# Tuning a minibinder against a DtxR family repressor

The starting design is a 90-residue helical minibinder that rests mainly by its fourth helix against a DtxR family iron (metal) dependent repressor from Erysipelotrichaceae.

Target sequence: MNHSDRLGESAEMYLETILLLEKNGKVRSVDIAKSLNVSKPSVNKAMNVLKEMGFVTQETYGEVHLTEAGRQKASDVYNRHEILCDFLEGVLHVSRENAENDACKIEHVVCDETINKIKEFMKK

Starting binder: SDEALEELVRFFRSQLEKRAKNEKERELAAELGARLRSDFRAALAKGDTARLPGIFAELFRDYAKRTGRKAPPELQHMFLRQLARFQKKQ

Structure prediction before any mutation:
Amino acid sequence: MNHSDRLGESAEMYLETILLLEKNGKVRSVDIAKSLNVSKPSVNKAMNVLKEMGFVTQETYGEVHLTEAGRQKASDVYNRHEILCDFLEGVLHVSRENAENDACKIEHVVCDETINKIKEFMKK
Amino acid sequence: SDEALEELVRFFRSQLEKRAKNEKERELAAELGARLRSDFRAALAKGDTARLPGIFAELFRDYAKRTGRKAPPELQHMFLRQLARFQKKQ
């Protein structure tokens, strides 16, 4: 686990969390804090970053909504993880448990070219 | 389906077992896995999908209380991904 990476890695986790939670109802800042077991100030800081980037909007009662750009970015983050898991497990035959853990470590540090080449490889 | 739920429970247990520092924590992993199973079944029987993320949050809160160690947010986020996969299989 490496929290010394850029602030963007943390923001990506929060953005994807919103995407994943909204499948099960409205998403408020408190729901994010509970789901990740992080402080309310940490969530507020992350929401401010995501608002500044144009990825979320936030309503009076703390309800959070993805913008179109935010939804696309969150989907890209989720798909990047899935691509890595599929490669590690399906091509390299890494156990599911290790593939999930390794994908979580890799997905934030690998460049888009590498992910795209992995996708191309798996299409063959 | 029951197969998808058992897969989720097994994965949840394995993640906690990998992090267990003693036999008490291994027993806790089994206990929390059983609670995941029963609480998911109850919520699904009622059609209460809004309940599902809360079940994970409660389990990780109890884990932190009984181990003295907070699960990293990244692990909790991993289980939101696992929930999404589970719901695709339904």

Along binder helix 4, P73, H77 and L80 cover a largely nonpolar target patch formed by M13, T17, L20, L21 and V38. Binder R81 forms salt bridges with target E16 and E107, and binder R85 with target E82 and E100. From helix 1, binder F11 lies against target R96, E97 and E100.

All structures and binding effects here are computed and would need confirming by experiment. Below, residues belong to the binder unless identified as the target's.

## G33A+Q76R

All told, the G33A+Q76R candidate is predicted to bind more weakly than the starting design. Position 33, in helix 2, has no lasting target contact either way. In helix 4, Q76 rests on target L36, whereas arginine spreads across target S35, L36 and N37 and hydrogen-bonds to the backbone of target K34 and S35. These added contacts do not explain the decline.

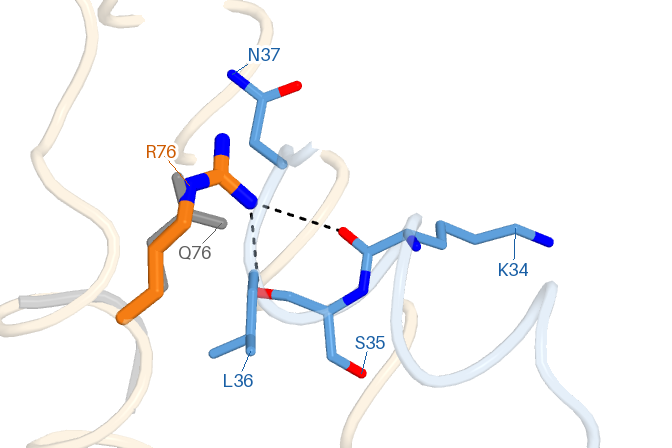
Q76R beside target K34, S35, L36 and N37, with the old side chain gray, the new one orange and target residues blue. These views use one predicted model apiece and draw its polar contacts as dashes; the text counts only contacts that most of the models share.

## F11S+S14E+Q76F

For F11S+S14E+Q76F, predicted binding deteriorates sharply. No reliable bound arrangement emerges, so only the old contacts offer clues. Serine removes the ring lying against target R96, E97 and E100, glutamate at helix 1 position 14 may repel target E97, and phenylalanine may crowd target L36.

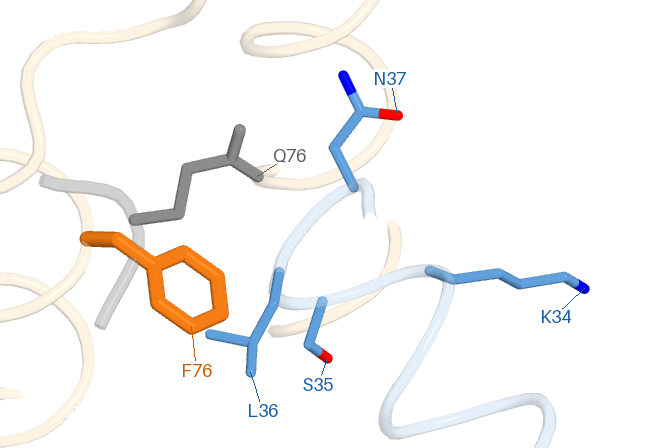
Q76F, laid onto the earlier design's pose, with target K34, S35, L36 and N37.

## A50L+E74D

Following A50L+E74D, the target is expected to be bound less well than by the starting design. Leucine in helix 3 turns a glancing contact with target N24 into fuller packing, while either acid at helix 4 position 74 only grazes target M13. The contacts show no clear cause for the loss.

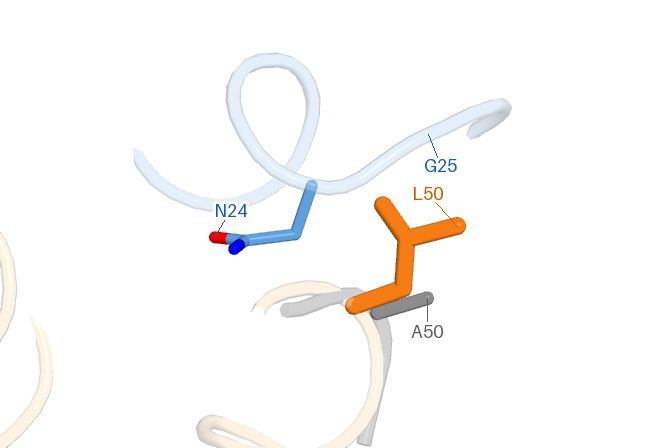
A50L near target N24 and G25.

## E74D+R81K

Relative to the starting design, E74D+R81K makes a poorer predicted binder. Position 74 stays marginal. Lysine keeps the salt bridges to target E16 and E107 but loses the hydrogen bond to target H81. Arginine's branched tip may therefore offer more than charge, although E74D could share the blame.

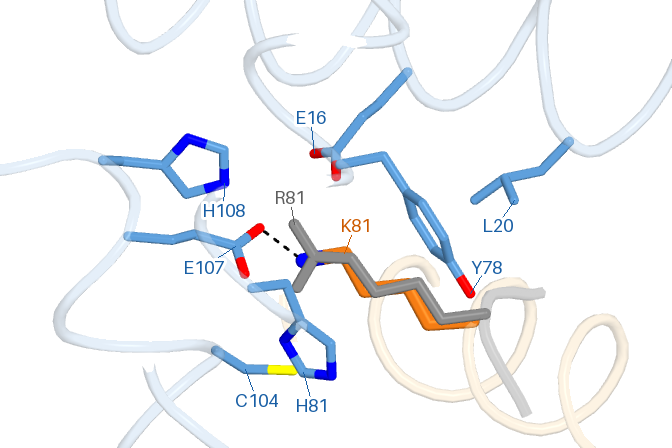
R81K among target E16, Y78, H81 and E107.

## F11D+T49V

The modelled complex with F11D+T49V holds together far less tightly than the starting one. Position 49, in helix 3, still just brushes target N24. Aspartate gains a salt bridge to target R96 but gives up the ring's packing against target E97 and E100, and R85 loses its salt bridges. A short acid is probably a poor substitute for a broad ring beside those glutamates.

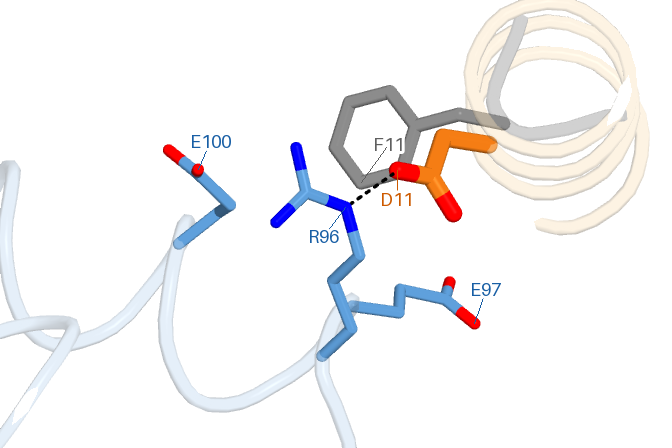
F11D beside target R96, E97 and E100.

## E27A+Q76R

All told, E27A+Q76R is computed to bind more weakly than the starting design. Position 27, in helix 2, stays off the interface. R76 again reaches the backbone of target K34 and S35, while loop residue K70 stops packing against target N37. A repeated loss with a different partner replacement suggests that arginine suits position 76 poorly.

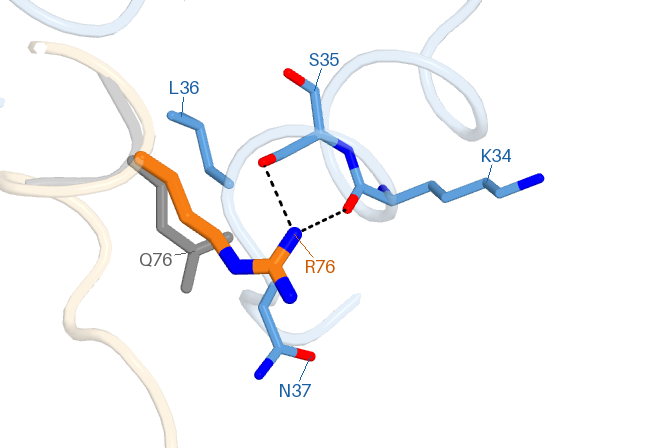
Q76R with target K34, S35, L36 and N37.

## E74L+R81N

For E74L+R81N, binding is predicted to deteriorate greatly, and the candidate cannot be placed dependably on the target. E74 only skims target M13, so the likelier cause is the short, neutral asparagine, which cannot reproduce the salt bridges from R81 to target E16 and E107.

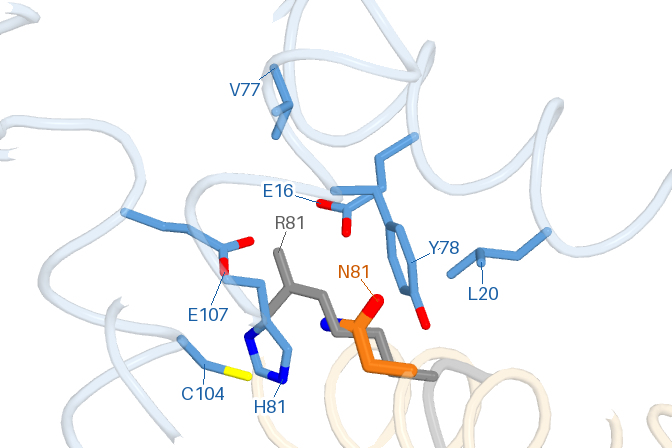
R81N with target E16, Y78, H81 and E107.

## Y63F+Q76G

Following Y63F+Q76G, the target is expected to be bound better than by the starting design. Neither ring at helix 3 position 63 keeps contact with the target, and glycine only grazes target S35 and L36. Removing the side chain at 76 may ease the fit, or F63 may help within the binder. Both replacements carry forward into the best design so far.

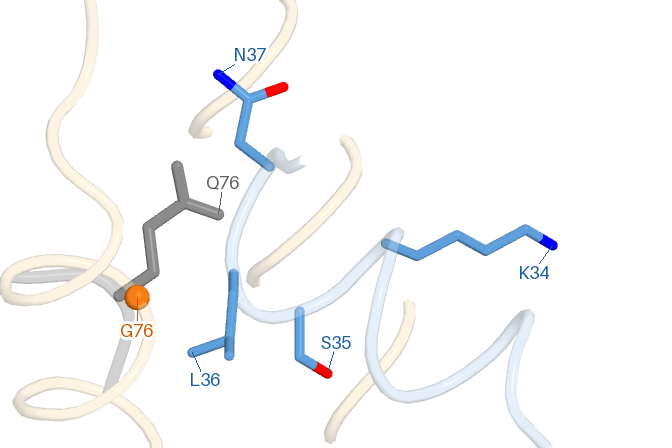
Q76G beside target K34, S35, L36 and N37.

## H77Y+L80Y

Relative to the best design so far, H77Y+L80Y makes a much poorer predicted binder. Beforehand, H77 lies against target M13, E16 and T17, hydrogen-bonding to that glutamate, and L80 meets target L20 and L21. With the tyrosines, the binding arrangement becomes uncertain, plausibly because this central patch lacks room for both large rings.

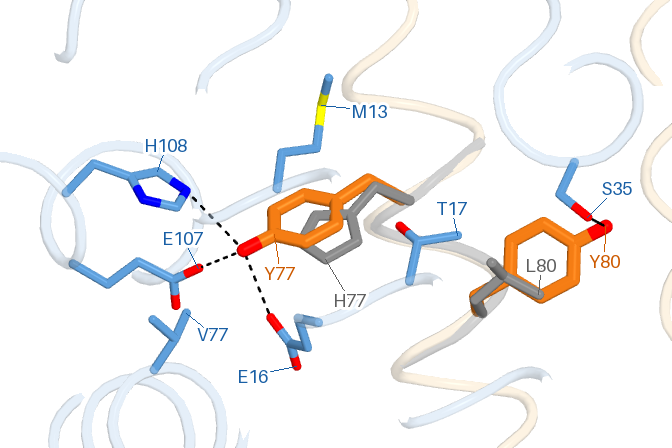
H77Y+L80Y with target M13, E16, T17 and E107.

## K18R+T49K+H77L

The complex with K18R+T49K+H77L is predicted to be tighter than with the best design so far. In helix 1, R18 trades a faint contact with target N101 for a salt bridge to target E97. K49 hydrogen-bonds to the backbone of target K23, where threonine only brushes target N24.

L77 gives up histidine's hydrogen bond and its contact with target T17, but still packs against target M13 and E16, and leucine is a natural partner for methionine. Any of these replacements may contribute, and all three are kept.

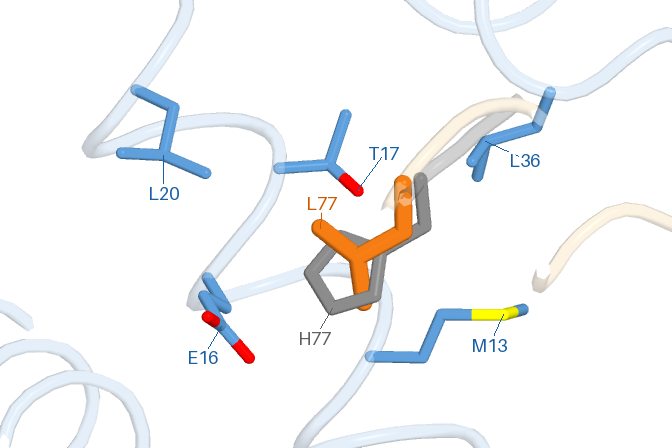
H77L among target M13, E16, T17, L20 and L36.

## F11S+P73G+M78Q

All told, F11S+P73G+M78Q is modelled as binding far more weakly than the best design so far. Each replacement strips away packing: F11 against target R96 and E100, P73 against target M13, L36 and V38, and helix 4 residue M78 against target E100 and N101. The new residues hardly reach the target, so lost nonpolar surface is the likely cost.

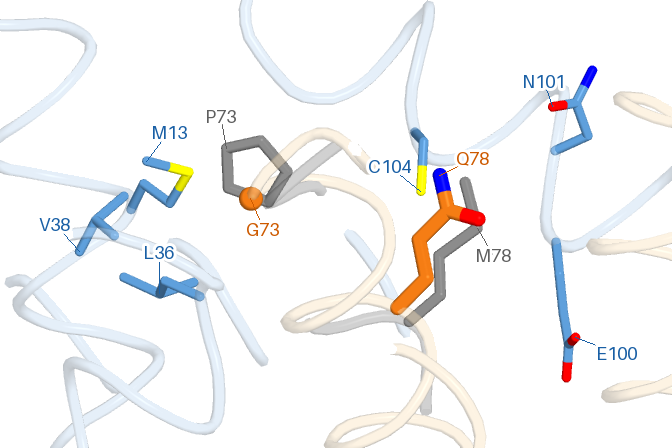
P73G+M78Q with target M13, L36, V38, E100, N101 and C104.

## E74L+L83T

For E74L+L83T, computed binding deteriorates. Leucine packs against target M13, which glutamate only skims. Further along helix 4, however, T83 loses a light touch on target N24, and the hydrogen bond from K49 to target K23 disappears. These losses may outweigh the new packing.

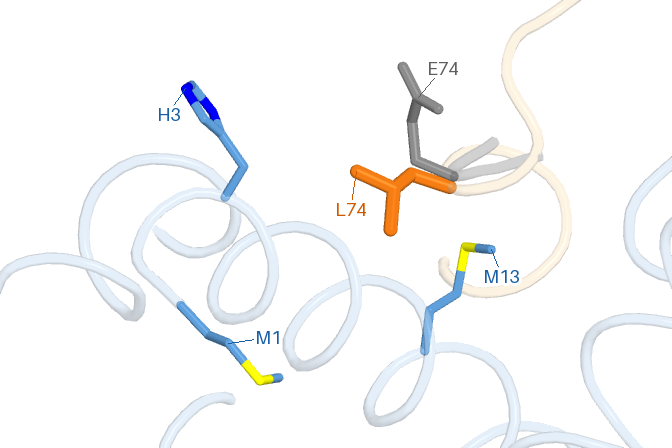
E74L near target M1, H3 and M13.

## R81F+A84M

Following R81F+A84M, the target is expected to be bound less well than by the best design so far. F81 nestles against target L20, Y78, H81 and C104. A turn further along, M84 packs against target L20 and K23, where alanine makes little contact. This apparently fails to repay the loss of arginine's salt bridge to target E16 and hydrogen bond to target H81.

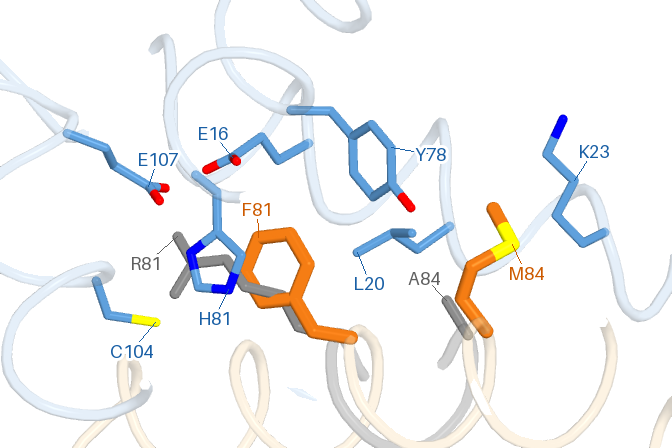
R81F+A84M among target E16, L20, K23, Y78, H81 and C104.

## E74H+M78F

Relative to the best design so far, E74H+M78F gives a poorer predicted binder. Histidine, like glutamate, only brushes target M13, and phenylalanine retains methionine's contacts with target E100 and N101. Loop residue A71 loses a backbone hydrogen bond to target N37, perhaps reflecting a small shift in fit.

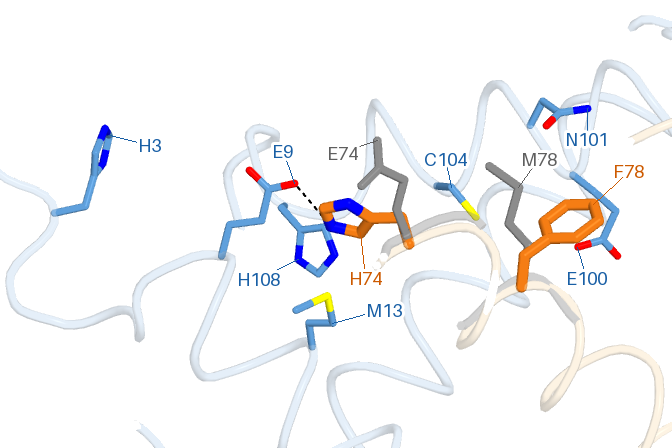
E74H+M78F with target E9, M13, E100 and N101.

## S14H+P73M

The modelled complex with S14H+P73M is about as tight as with the best design so far. Position 14 meets target E97 either way. Methionine keeps proline's contacts and adds target Y14, but R18 loses its salt bridge to target E97, and Q82 its hydrogen bond to target R96. Gains and losses may cancel, and neither replacement is kept.

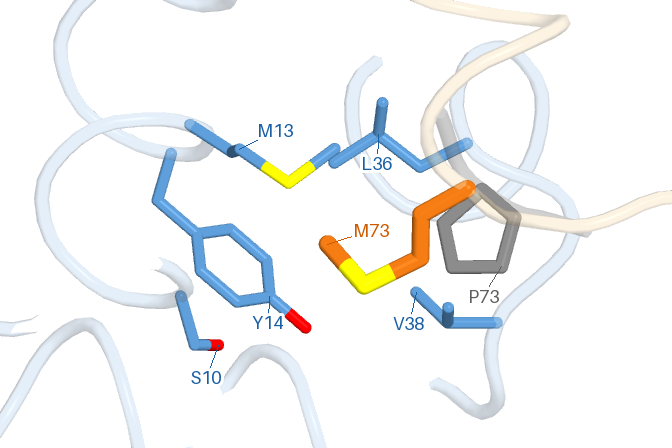
P73M beside target M13, Y14, L36 and V38.

## F11V+A57G

All told, F11V+A57G is predicted to bind more weakly than the best design so far. Valine still meets target R96 but no longer covers target E100, and glycine in helix 3 loses most of alanine's contact with target K34. Both smaller residues probably leave the interface less well filled.

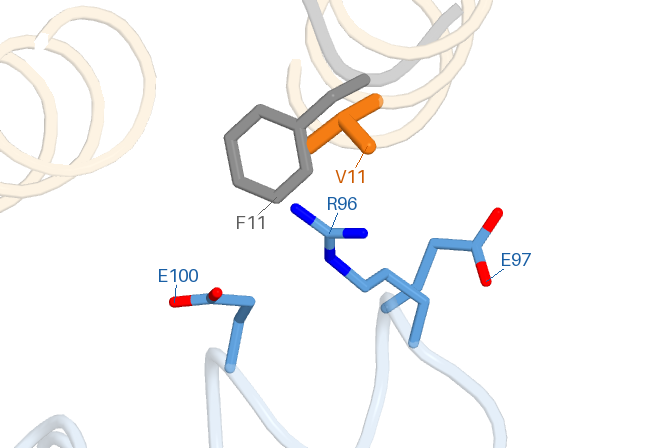
F11V beside target R96, E97 and E100.

## A50P+R61Q

For A50P+R61Q, predicted binding improves on the best design so far. Proline gives up alanine's backbone hydrogen bond with target N24. Also in helix 3, Q61 exchanges arginine's hydrogen bond to target N37 for packing there and a hydrogen bond to the backbone of target K34. E58 now lies against that lysine too. Removing a positive charge near it may help, though the proline's effect is not separated out. Both replacements are kept.

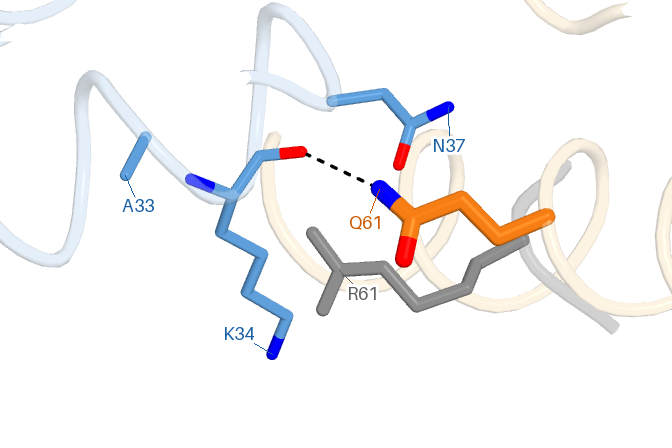
R61Q with target A33, K34 and N37.

## The resulting design

The best design overall carries K18R+T49K+A50P+R61Q+Y63F+Q76G+H77L and is predicted to bind far better than the start, in a well-defined arrangement.

Final binder: SDEALEELVRFFRSQLERRAKNEKERELAAELGARLRSDFRAALAKGDKPRLPGIFAELFQDFAKRTGRKAPPELGLMFLRQLARFQKKQ

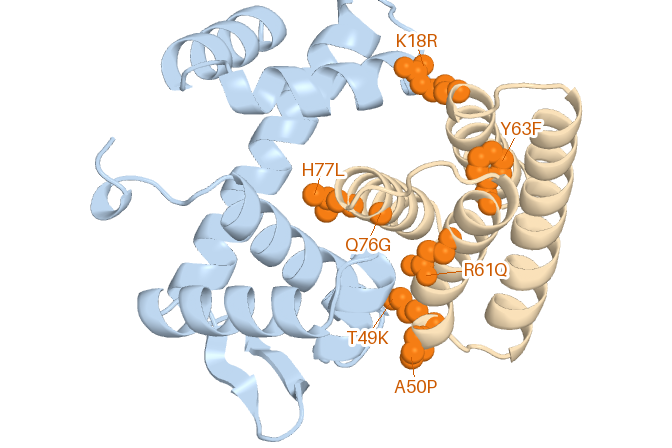
The whole final complex, with the target pale blue, the binder pale orange and side chains that differ from the start as orange spheres.

## What this target wants from a binder

The predictions favor an interface carried by helix 4, with moderately sized nonpolar residues, P73, L77 and L80, over the target patch around M13, L20 and L36, and methionine at 78 against target N101. Beside these, they favor arginine at 81 for target E16, H81 and E107, while R85 pairs with target E82 and E100. On helix 1, a broad ring at 11 appears to suit target R96, E97 and E100.

Around this core, the favored combination has glycine at 76 and polar side chains at 18, 49 and 61, which in the final model hydrogen-bond to target N98 and the backbones of target K23 and K34, respectively.

Because the replacements come in groups, individual preferences remain inferences. With that caution, the predictions argue against shrinking F11, placing arginine or an aromatic ring at 76, putting tyrosines at both 77 and 80, or trading away the charge and hydrogen bonding of R81, even for extra packing.